# A nanobody against a carboxymuconolactone decarboxylase-like protein

The target is a carboxymuconolactone decarboxylase-like domain-containing protein from Bacillota, possibly just one domain of it. The binding site lies on helices toward the end of its chain and mixes nonpolar and charged side chains.

Target sequence: MVDNCFGDYYTRQGLNYQERELMTFCYLAAQGGVEPQLEGHAEANIQNGNDYLFLIKVISQNLPLIGYPRSLNALRCATEAKAKVEEQ

Starting nanobody: QVQLVESGGGLVQAGGSLRLSCAASGFTVSRNVMYWYRQAPGKEREWVAAILISGGSTRYADSVKGRFTISRDNAKNTVYLQMNSLKPEDTAVYYCNVDRIGSSLTVEEYWGQGTQVTVSA

Co-folded model of the target and the binder:
Amino acid sequence: MVDNCFGDYYTRQGLNYQERELMTFCYLAAQGGVEPQLEGHAEANIQNGNDYLFLIKVISQNLPLIGYPRSLNALRCATEAKAKVEEQ
Amino acid sequence: QVQLVESGGGLVQAGGSLRLSCAASGFTVSRNVMYWYRQAPGKEREWVAAILISGGSTRYADSVKGRFTISRDNAKNTVYLQMNSLKPEDTAVYYCNVDRIGSSLTVEEYWGQGTQVTVSA
């Protein structure tokens, strides 16, 4: 019961880059009206381990929270980001 | 029903040109990112080009930049790949592809049947 207390503390000290990029993507998707930033952070996610199909799942789970128009916008931005990452 | 039908492939000598077409039905090409991929025998399928939703901006694999041009005709719901200065290494089956965003916000991947391009030395 107490055996992971210090381990949990160290693993929870902060978000790594991948986790920060995912949170930023979700925040920008909810905010709306910031498509260049949303697309850029989708690119960063795809390049750093949160691939396109994972982002699609994330957006789907957020649909009840942010609604249809913002979810559609996020799907479009993620899909354009995928195309840009494919170029690199 | 979503359908992608490629055409325009064939045999051409090195240095020649071909124009591929991808006729789409069941969705609007201008509302989706459209892709061309190719697969040479014994190799993995590789991305070639994309045309984006916003402004129709285009992206290319390094191996085809300056030689290939992707475009679309929204009235005909068709995507094109103009291939110039063809090389034997461009020999492959070329596929049209879309990640279609449906009205239920699902993303569904569709592929055409492919069209063969053969570039002889």
């Amino acid at each position: 019961m107490v055996d992971n207390c210090f381990g949990d503390y160290y693993t929870r000290q902060g978000l790594n880059y991948q986790e920060r990029e995912l949170m930023t993507f979700c925040y920008l998707a909810a905010q709306g009206g910031v498509e260049p930033q949303l697309e850029g952070h989708a690119e960063a996610n795809i390049q750093n381990g949160n691939d396109y199909l994972f982002l699609i799942k994330v957006i789907s789970q957020n649909l009840p929270l942010i609604g249809y128009p913002r979810s559609l916008n996020a799907l479009r931005c993620a899909t354009e980001a995928k195309a840009k990452v494919e170029e690199q | 029903q979503v359908q992608l039908v490629e055409s325009g492939g064939g045999l051409v000598q090195a240095g020649g040109s071909l124009r591929l077409s991808c006729a789409a039905s069941g969705f609007t090409v201008s509302r989706n990112v459209m892709y061309w991929y190719r697969q040479a025998p014994g190799k993995e399928r590789e991305w070639v080009a994309a045309i984006l939703i916003s402004g129709g901006s285009t992206r290319y694999a390094d191996s085809v930049k300056g030689r290939f041009t992707i475009s679309r005709d929204n009235a005909k719901n068709t995507v094109y790949l103009q291939m110039n200065s063809l090389k034997p290494e461009d020999t492959a089956v070329y596929y049209c592809n879309v990640d279609r965003i449906g009205s239920s916000l699902t993303v569904e991947e569709y592929w055409g049947q492919g069209t063969q391009v053969t570039v002889s030395a």

Residues are numbered sequentially along each chain, not by an antibody scheme. Every structure and binding change here is a computed prediction, unconfirmed by measurement. Each design is made from the best design so far and compared with it.

## CDR2 and CDR3

Would I53P and S54T in CDR2, with E108D in CDR3, leave predicted binding unaffected? No, it falls sharply, and the model cannot place the binder reliably. Beforehand, binder Ile53 rests against target Arg76, the backbones of Ile53 and Ser54 hydrogen-bond to target Glu80, and binder Glu108 has no steady contact. Proline lacks a backbone NH, making it a plausible but unproven culprit.

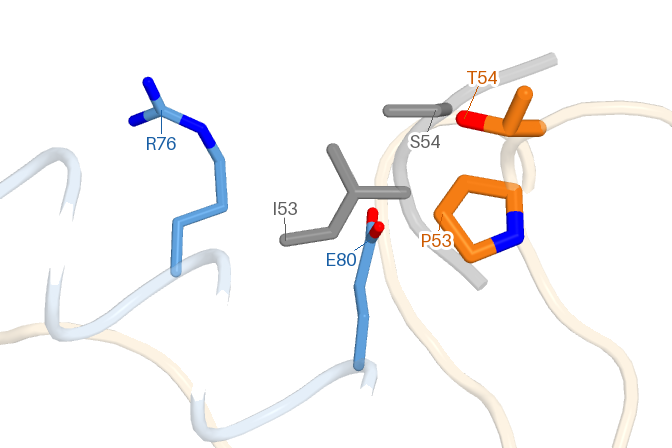
I53P and S54T beside target Arg76 and Glu80, with old side chains gray, new ones orange and target residues blue. Here and below, any dashes link polar atoms that lie close in one sampled model; the text follows the consensus of the predictions, so the two can differ.

Is R100H in CDR3 bad news for modelled binding? No, good news: it rises, and the edit is kept. Neither arginine nor histidine touches the target steadily here, so contacts do not explain the gain.

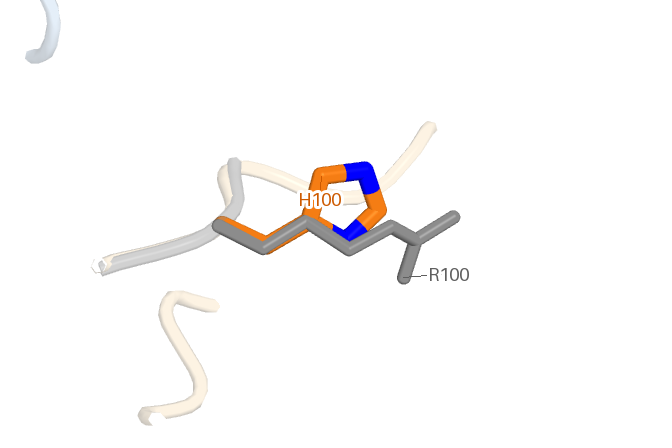
R100H, with no target residue near enough to draw.

Do V33P in CDR1 and G102V and L105E in CDR3 improve predicted affinity? No, it drops steeply, with no dependable pose. Binder Val33 had packed against target Thr79 and Glu80, while binder Gly102 only grazed target Tyr68. Binder Leu105 had nestled among target Leu63, Tyr68, Ser71, Leu72 and Leu75. Burying a charge in that largely nonpolar pocket is probably costly, though the other edits may contribute.

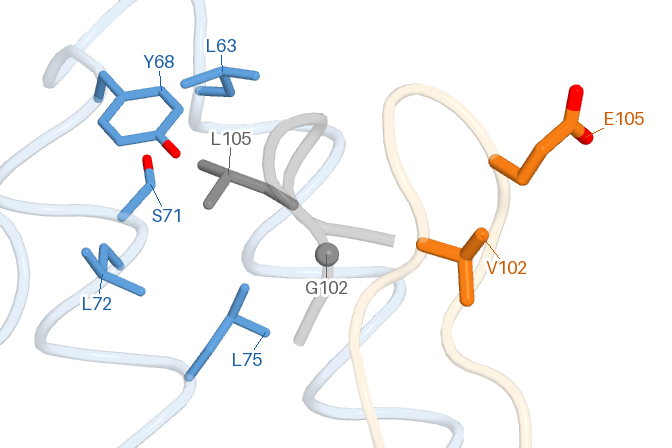
L105E and G102V, laid onto the earlier pose, with target Leu63, Tyr68, Ser71, Leu72 and Leu75.

Does L52R in CDR2 make the binder stick better in the model? No, it does far worse and finds no convincing position. Binder Leu52 had lain against target Glu80 and Lys84. Arginine might seem a partner for the glutamate, but its length and a charge matching the lysine's may count against it.

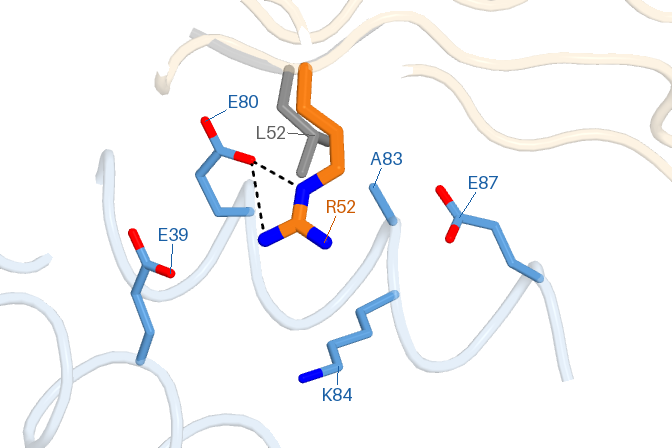
L52R amid target Glu39, Glu80, Ala83, Lys84 and Glu87.

## CDR1 and the neighbouring loops

Is it true that R31E in CDR1 and S103K in CDR3 leave computed binding unchanged? No, it improves, and both are carried forward. Binder Arg31 had sat near target Arg76, positive beside positive. Glu31 only brushes that arginine, so relief of repulsion is a likelier explanation than a new salt bridge. Binder Lys103 keeps serine's backbone hydrogen bond to target Tyr68. Neither edit can be credited alone.

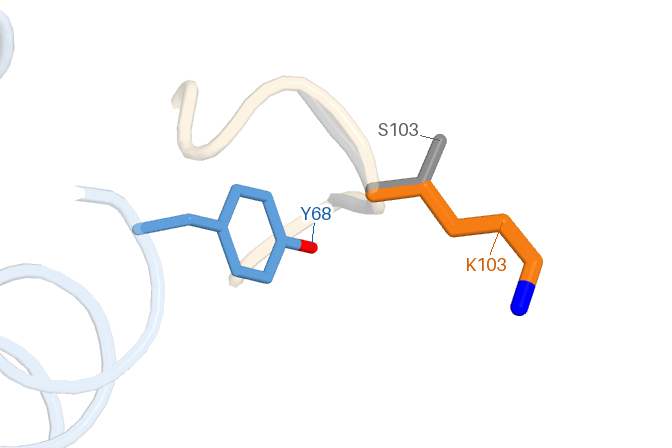
S103K next to target Tyr68.

Do V33L and Y35F in CDR1, with I101V in CDR3, spell trouble for predicted binding? Yes, it suffers badly, and the pose becomes uncertain. All three alter packing residues: binder Val33 on target Thr79 and Glu80, binder Tyr35 on target Ala83, and binder Ile101 on target Leu75 and Arg76. The changes are chemically mild, and this design cannot separate their effects.

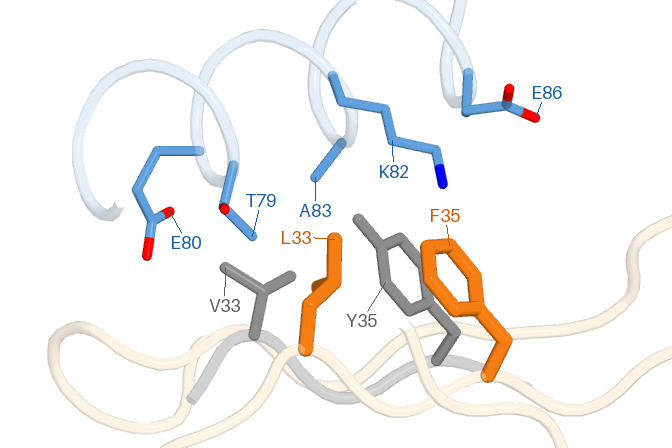
V33L and Y35F near target Thr79, Glu80, Lys82, Ala83 and Glu86.

Can V33L by itself improve modelled affinity? No, it falls heavily, again without a trustworthy pose. This edit alone could therefore account for the previous result. Leucine is only one carbon larger than valine, which suggests little spare room against target Thr79 and Glu80.

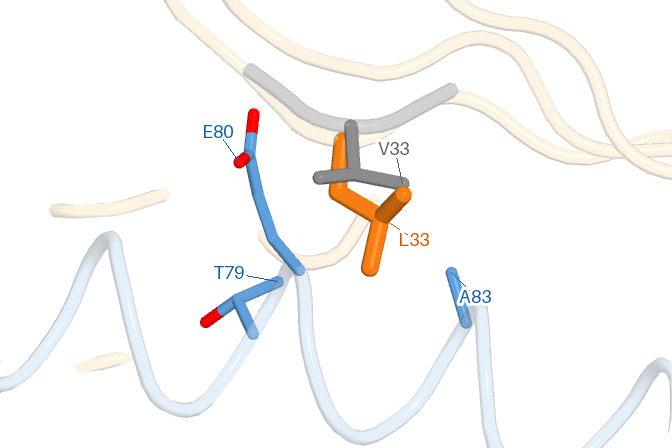
V33L, laid onto the earlier pose, by target Thr79, Glu80 and Ala83.

Do V33I in CDR1, R59K in CDR2 and V107T in CDR3 tighten the predicted grip? No, it is much weaker, and no reliable complex emerges. Isoleucine again enlarges binder position 33. Binder Arg59 had packed against target Lys84 and Glu87, forming a salt bridge with the latter that the shorter lysine may not reproduce. Threonine adds a hydroxyl where binder Val107 met the nonpolar target Ile56 and Leu75. Any of these could matter.

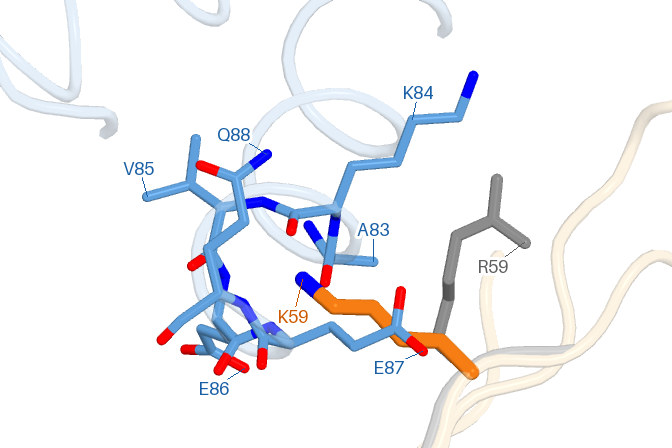
R59K, laid onto the earlier pose, along target Ala83 through Gln88.

## The packing side chains of CDR2 and CDR3

Would L52F leave computed binding where it is? No, it drops a long way. In the best design so far, binder Leu52 touches target Lys84, and phenylalanine reaches target Glu80 and Ala83 as well. Yet binder Arg59 loses its packing on target Lys84, and binder framework Tyr60 loses its backbone hydrogen bond to target Glu87. The ring appears to gain contacts by displacing its neighbours.

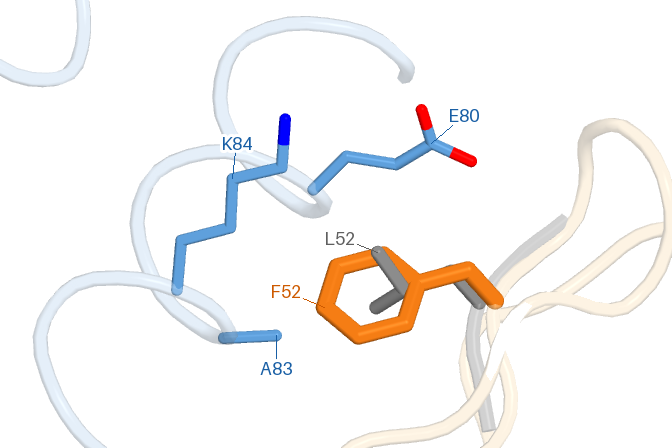
L52F against target Glu80, Ala83 and Lys84.

Is L105Y bad news for predicted binding? Yes, it suffers severely. Tyrosine keeps target Tyr68 and Leu72 but loses Leu63, Ser71 and Leu75. Binder Ile101 gains target Leu72, but other contacts disappear: binder Asp99 with target Tyr52, binder Lys103 with target Tyr68, and binder Val107 with target Leu75. The ring probably fits the pocket poorly and shifts CDR3.

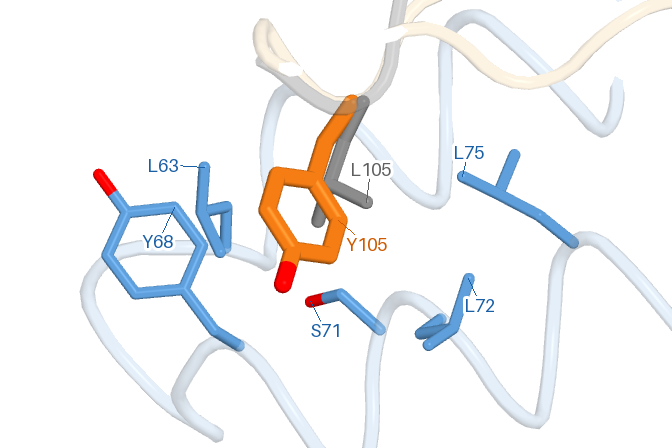
L105Y with target Leu63, Tyr68, Ser71, Leu72 and Leu75.

Do R59S and K103L raise the expected affinity? No, it declines sharply. Binder Leu103 retains the backbone bond to target Tyr68. Binder Ser59 still touches target Glu87, but the salt bridge and the packing on target Lys84 are gone. Glu87 also loses its hydrogen bond with binder Tyr60 and its salt bridge with binder framework Lys65. Arginine seems to hold this cluster together, though its edit is not isolated.

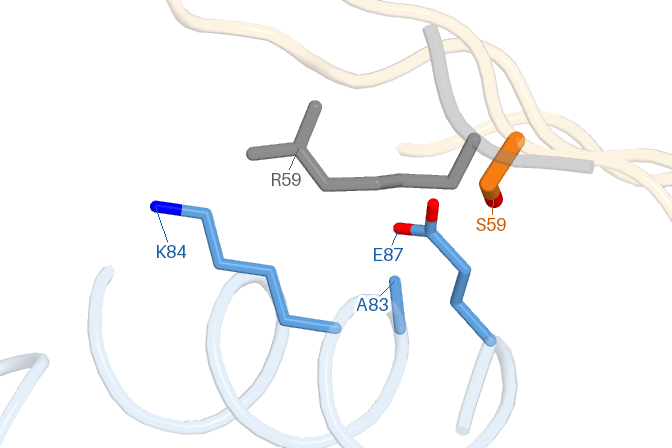
R59S near target Ala83, Lys84 and Glu87.

Do I53V and I101V help the modelled binder stick? No, it fares much worse, and its placement is unresolved. Binder Ile53 had packed on target Arg76 and Glu80, and binder Ile101 on target Leu75 and Arg76. Each edit removes a carbon, so together they may leave Arg76 poorly covered.

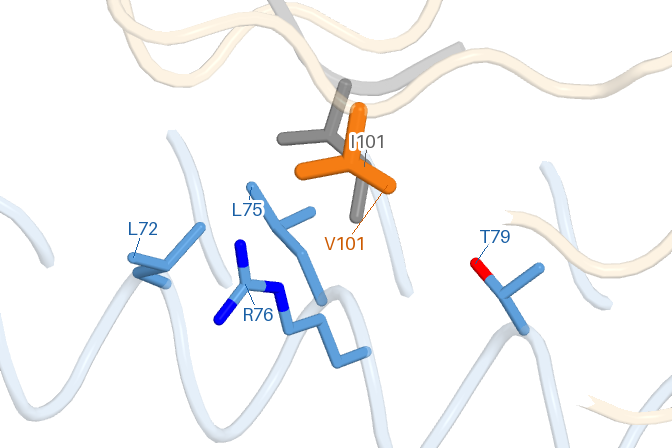
I101V beside target Leu72, Leu75, Arg76 and Thr79.

Is predicted binding indifferent to L52N and D99I? No, it plunges, leaving no credible pose. Asparagine puts a polar amide where binder Leu52 packed on target Lys84. Binder Asp99, in CDR3, had touched target Tyr52 and formed a salt bridge with target Lys82, which isoleucine cannot do. Either mismatch could be responsible.

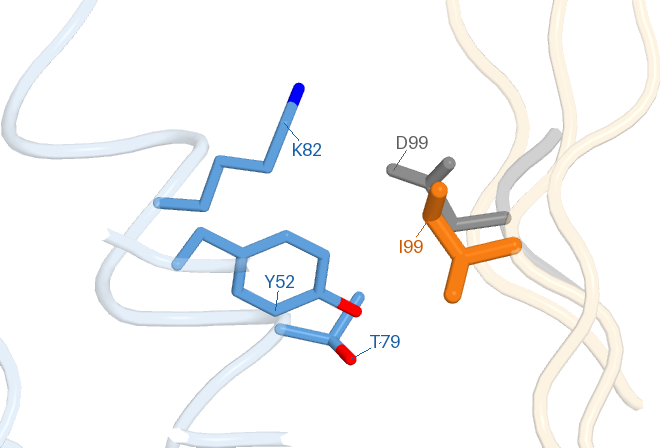
D99I with target Tyr52, Thr79 and Lys82.

Do L52K, I101F and L105W hurt computed binding? Yes, greatly, and the model settles on no firm arrangement. Lysine brings a positive charge beside target Lys84. Large rings replace binder Ile101 and Leu105, which both packed on target Leu75. Repulsion and crowding are reasonable guesses, but cannot be told apart.

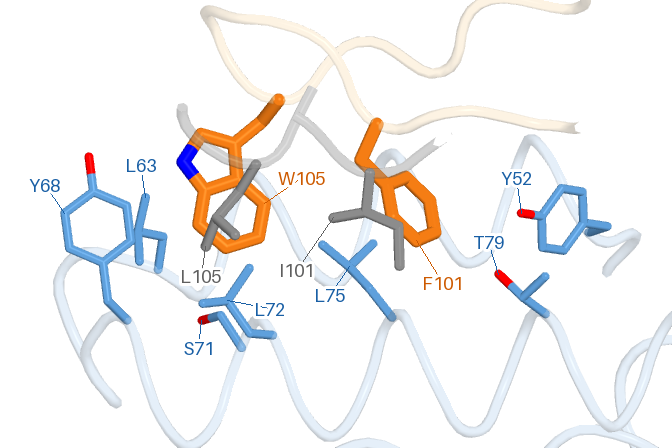
L105W and I101F among target Tyr52, Leu63, Tyr68, Ser71, Leu72, Leu75 and Thr79.

## Along the helix from Tyr68 to Glu87 of the target

Do S54D, H100N and T106R improve predicted affinity? No, it falls far, with no pose to rely on. Binder His100 and Thr106, both in CDR3, had no steady target contact. Binder Ser54 had bonded through its backbone to target Glu80, so aspartate would bring two negative charges together. That is the most visible suspect, though the others are not cleared.

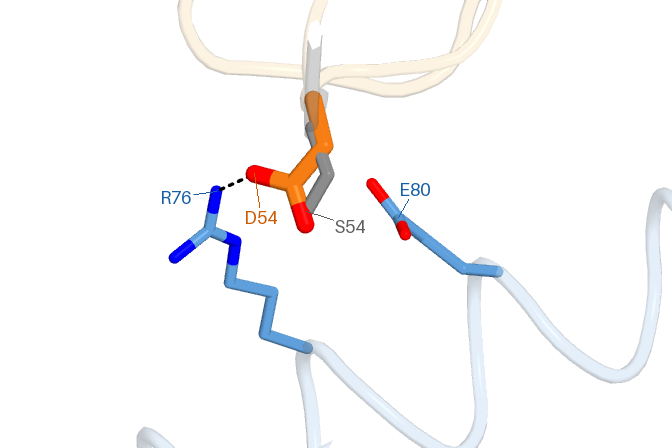
S54D near target Arg76 and Glu80.

Do K103E and S104G in CDR3 strengthen the modelled hold? No, it weakens, though less drastically. Binder Glu103 preserves the backbone bond to target Tyr68, and binder position 104 makes no steady contact before or after. Binder Ile101 picks up target Leu72, while binder Asp99 leaves target Tyr52. Charge reversal or glycine's flexibility may nudge the loop, but the contacts give no clear cause.

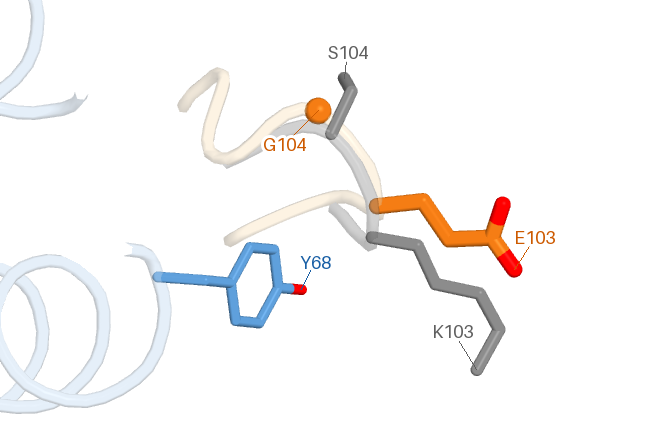
K103E and S104G beside target Tyr68.

Would L52F, D99E and L105E leave predicted binding intact? No, it drops steeply, and the binder cannot be positioned with confidence. Phe52 has already proved unfavorable alone, and Glu105 again puts charge into the nonpolar pocket. Binder Glu99 keeps the charge that paired with target Lys82, but the effect of its extra length cannot be read here.

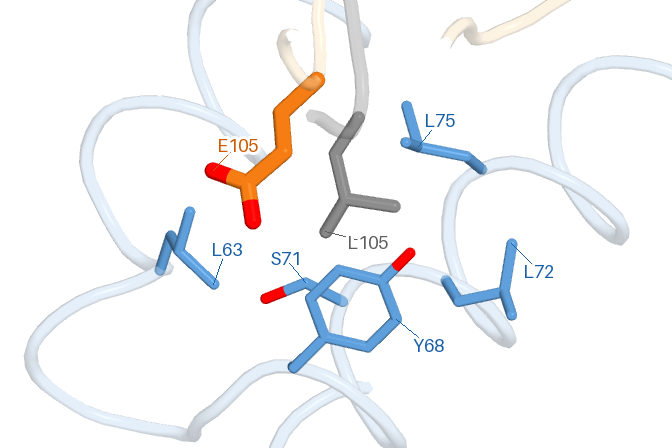
L105E, laid onto the earlier pose, among target Leu63, Tyr68, Ser71, Leu72 and Leu75.

Are Y35F, S54T and E108D bad news for computed binding? No, it rises, and all three are kept. Binder Phe35, lacking tyrosine's hydroxyl, packs on target Thr79 as well as Ala83. Binder Thr54 keeps the backbone bond to target Glu80 and adds a side-chain hydrogen bond to it. Binder Asp108, like the glutamate, has no steady contact. The new contacts plausibly explain the gain, though no edit is isolated. Since S54T and E108D are tolerated here, I53P looks the likelier cause of the first design's loss.

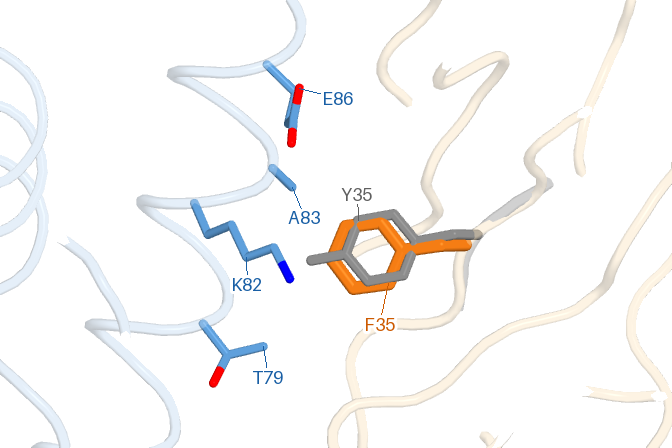
Y35F beside target Thr79, Lys82, Ala83 and Glu86.

Do F35N, I53K and R59H increase the expected affinity? No, it decreases greatly. Binder Asn35 loses the packing on target Thr79 and Ala83. Binder Lys53 keeps its backbone bond to target Glu80 but sets a like charge beside target Arg76. Binder His59 trades the salt bridge with target Glu87 for a hydrogen bond. Binder Ile101 and Leu105 both leave target Leu75, and new contacts, including binder Tyr37 with target Lys82, apparently fail to compensate.

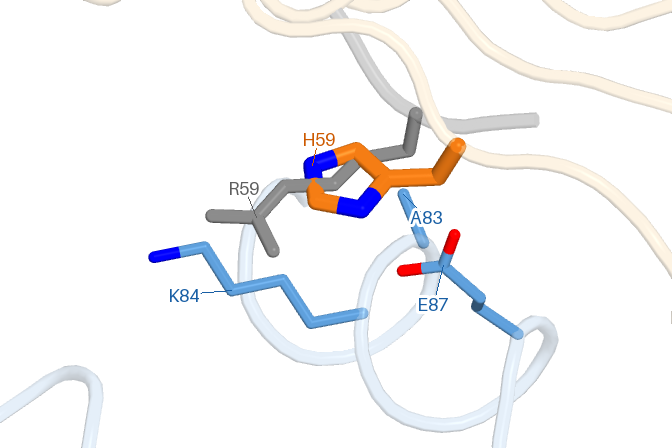
R59H with target Ala83, Lys84 and Glu87.

## The whole interface

The best design overall carries R31E, Y35F, S54T, R100H, S103K and E108D. It is predicted to bind far better than the starting nanobody, with a confidently modelled interface.

Final nanobody: QVQLVESGGGLVQAGGSLRLSCAASGFTVSENVMFWYRQAPGKEREWVAAILITGGSTRYADSVKGRFTISRDNAKNTVYLQMNSLKPEDTAVYYCNVDHIGKSLTVDEYWGQGTQVTVSA

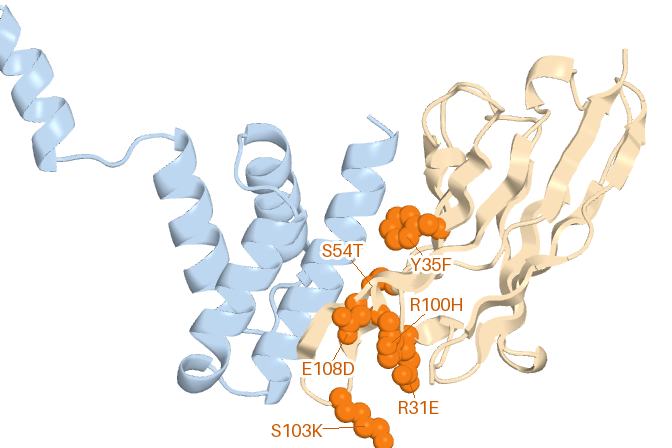
The final complex, with the target pale blue, the binder pale orange and side chains that differ from the start as orange spheres.

The predictions favor closely fitted nonpolar side chains on the binder: Leu105 in the pocket around target Tyr68 and Leu75, Ile53 and Ile101 against target Arg76, and Val107 on target Ile56 and Leu75. Binder Val33, Phe35 and Leu52 cover the stretch from target Thr79 to Ala83, while framework Trp47 rests on target Glu86 and Glu87.

They also favor specific polar partners. Target Glu80 takes hydrogen bonds from the binder's backbone at 53 and 54 and from the Thr54 side chain. Target Lys82 pairs with binder Asp99, target Glu87 with binder Arg59, Tyr60 and Lys65, and target Tyr68 with the binder's backbone at 103.

The clearest things to avoid, in these predictions, are extra bulk at binder position 33, arginine or phenylalanine at 52, and tyrosine at 105. Combined edits also caution against charge at 105, proline at 53, replacing Arg59, and like charges beside target Arg76 or Glu80.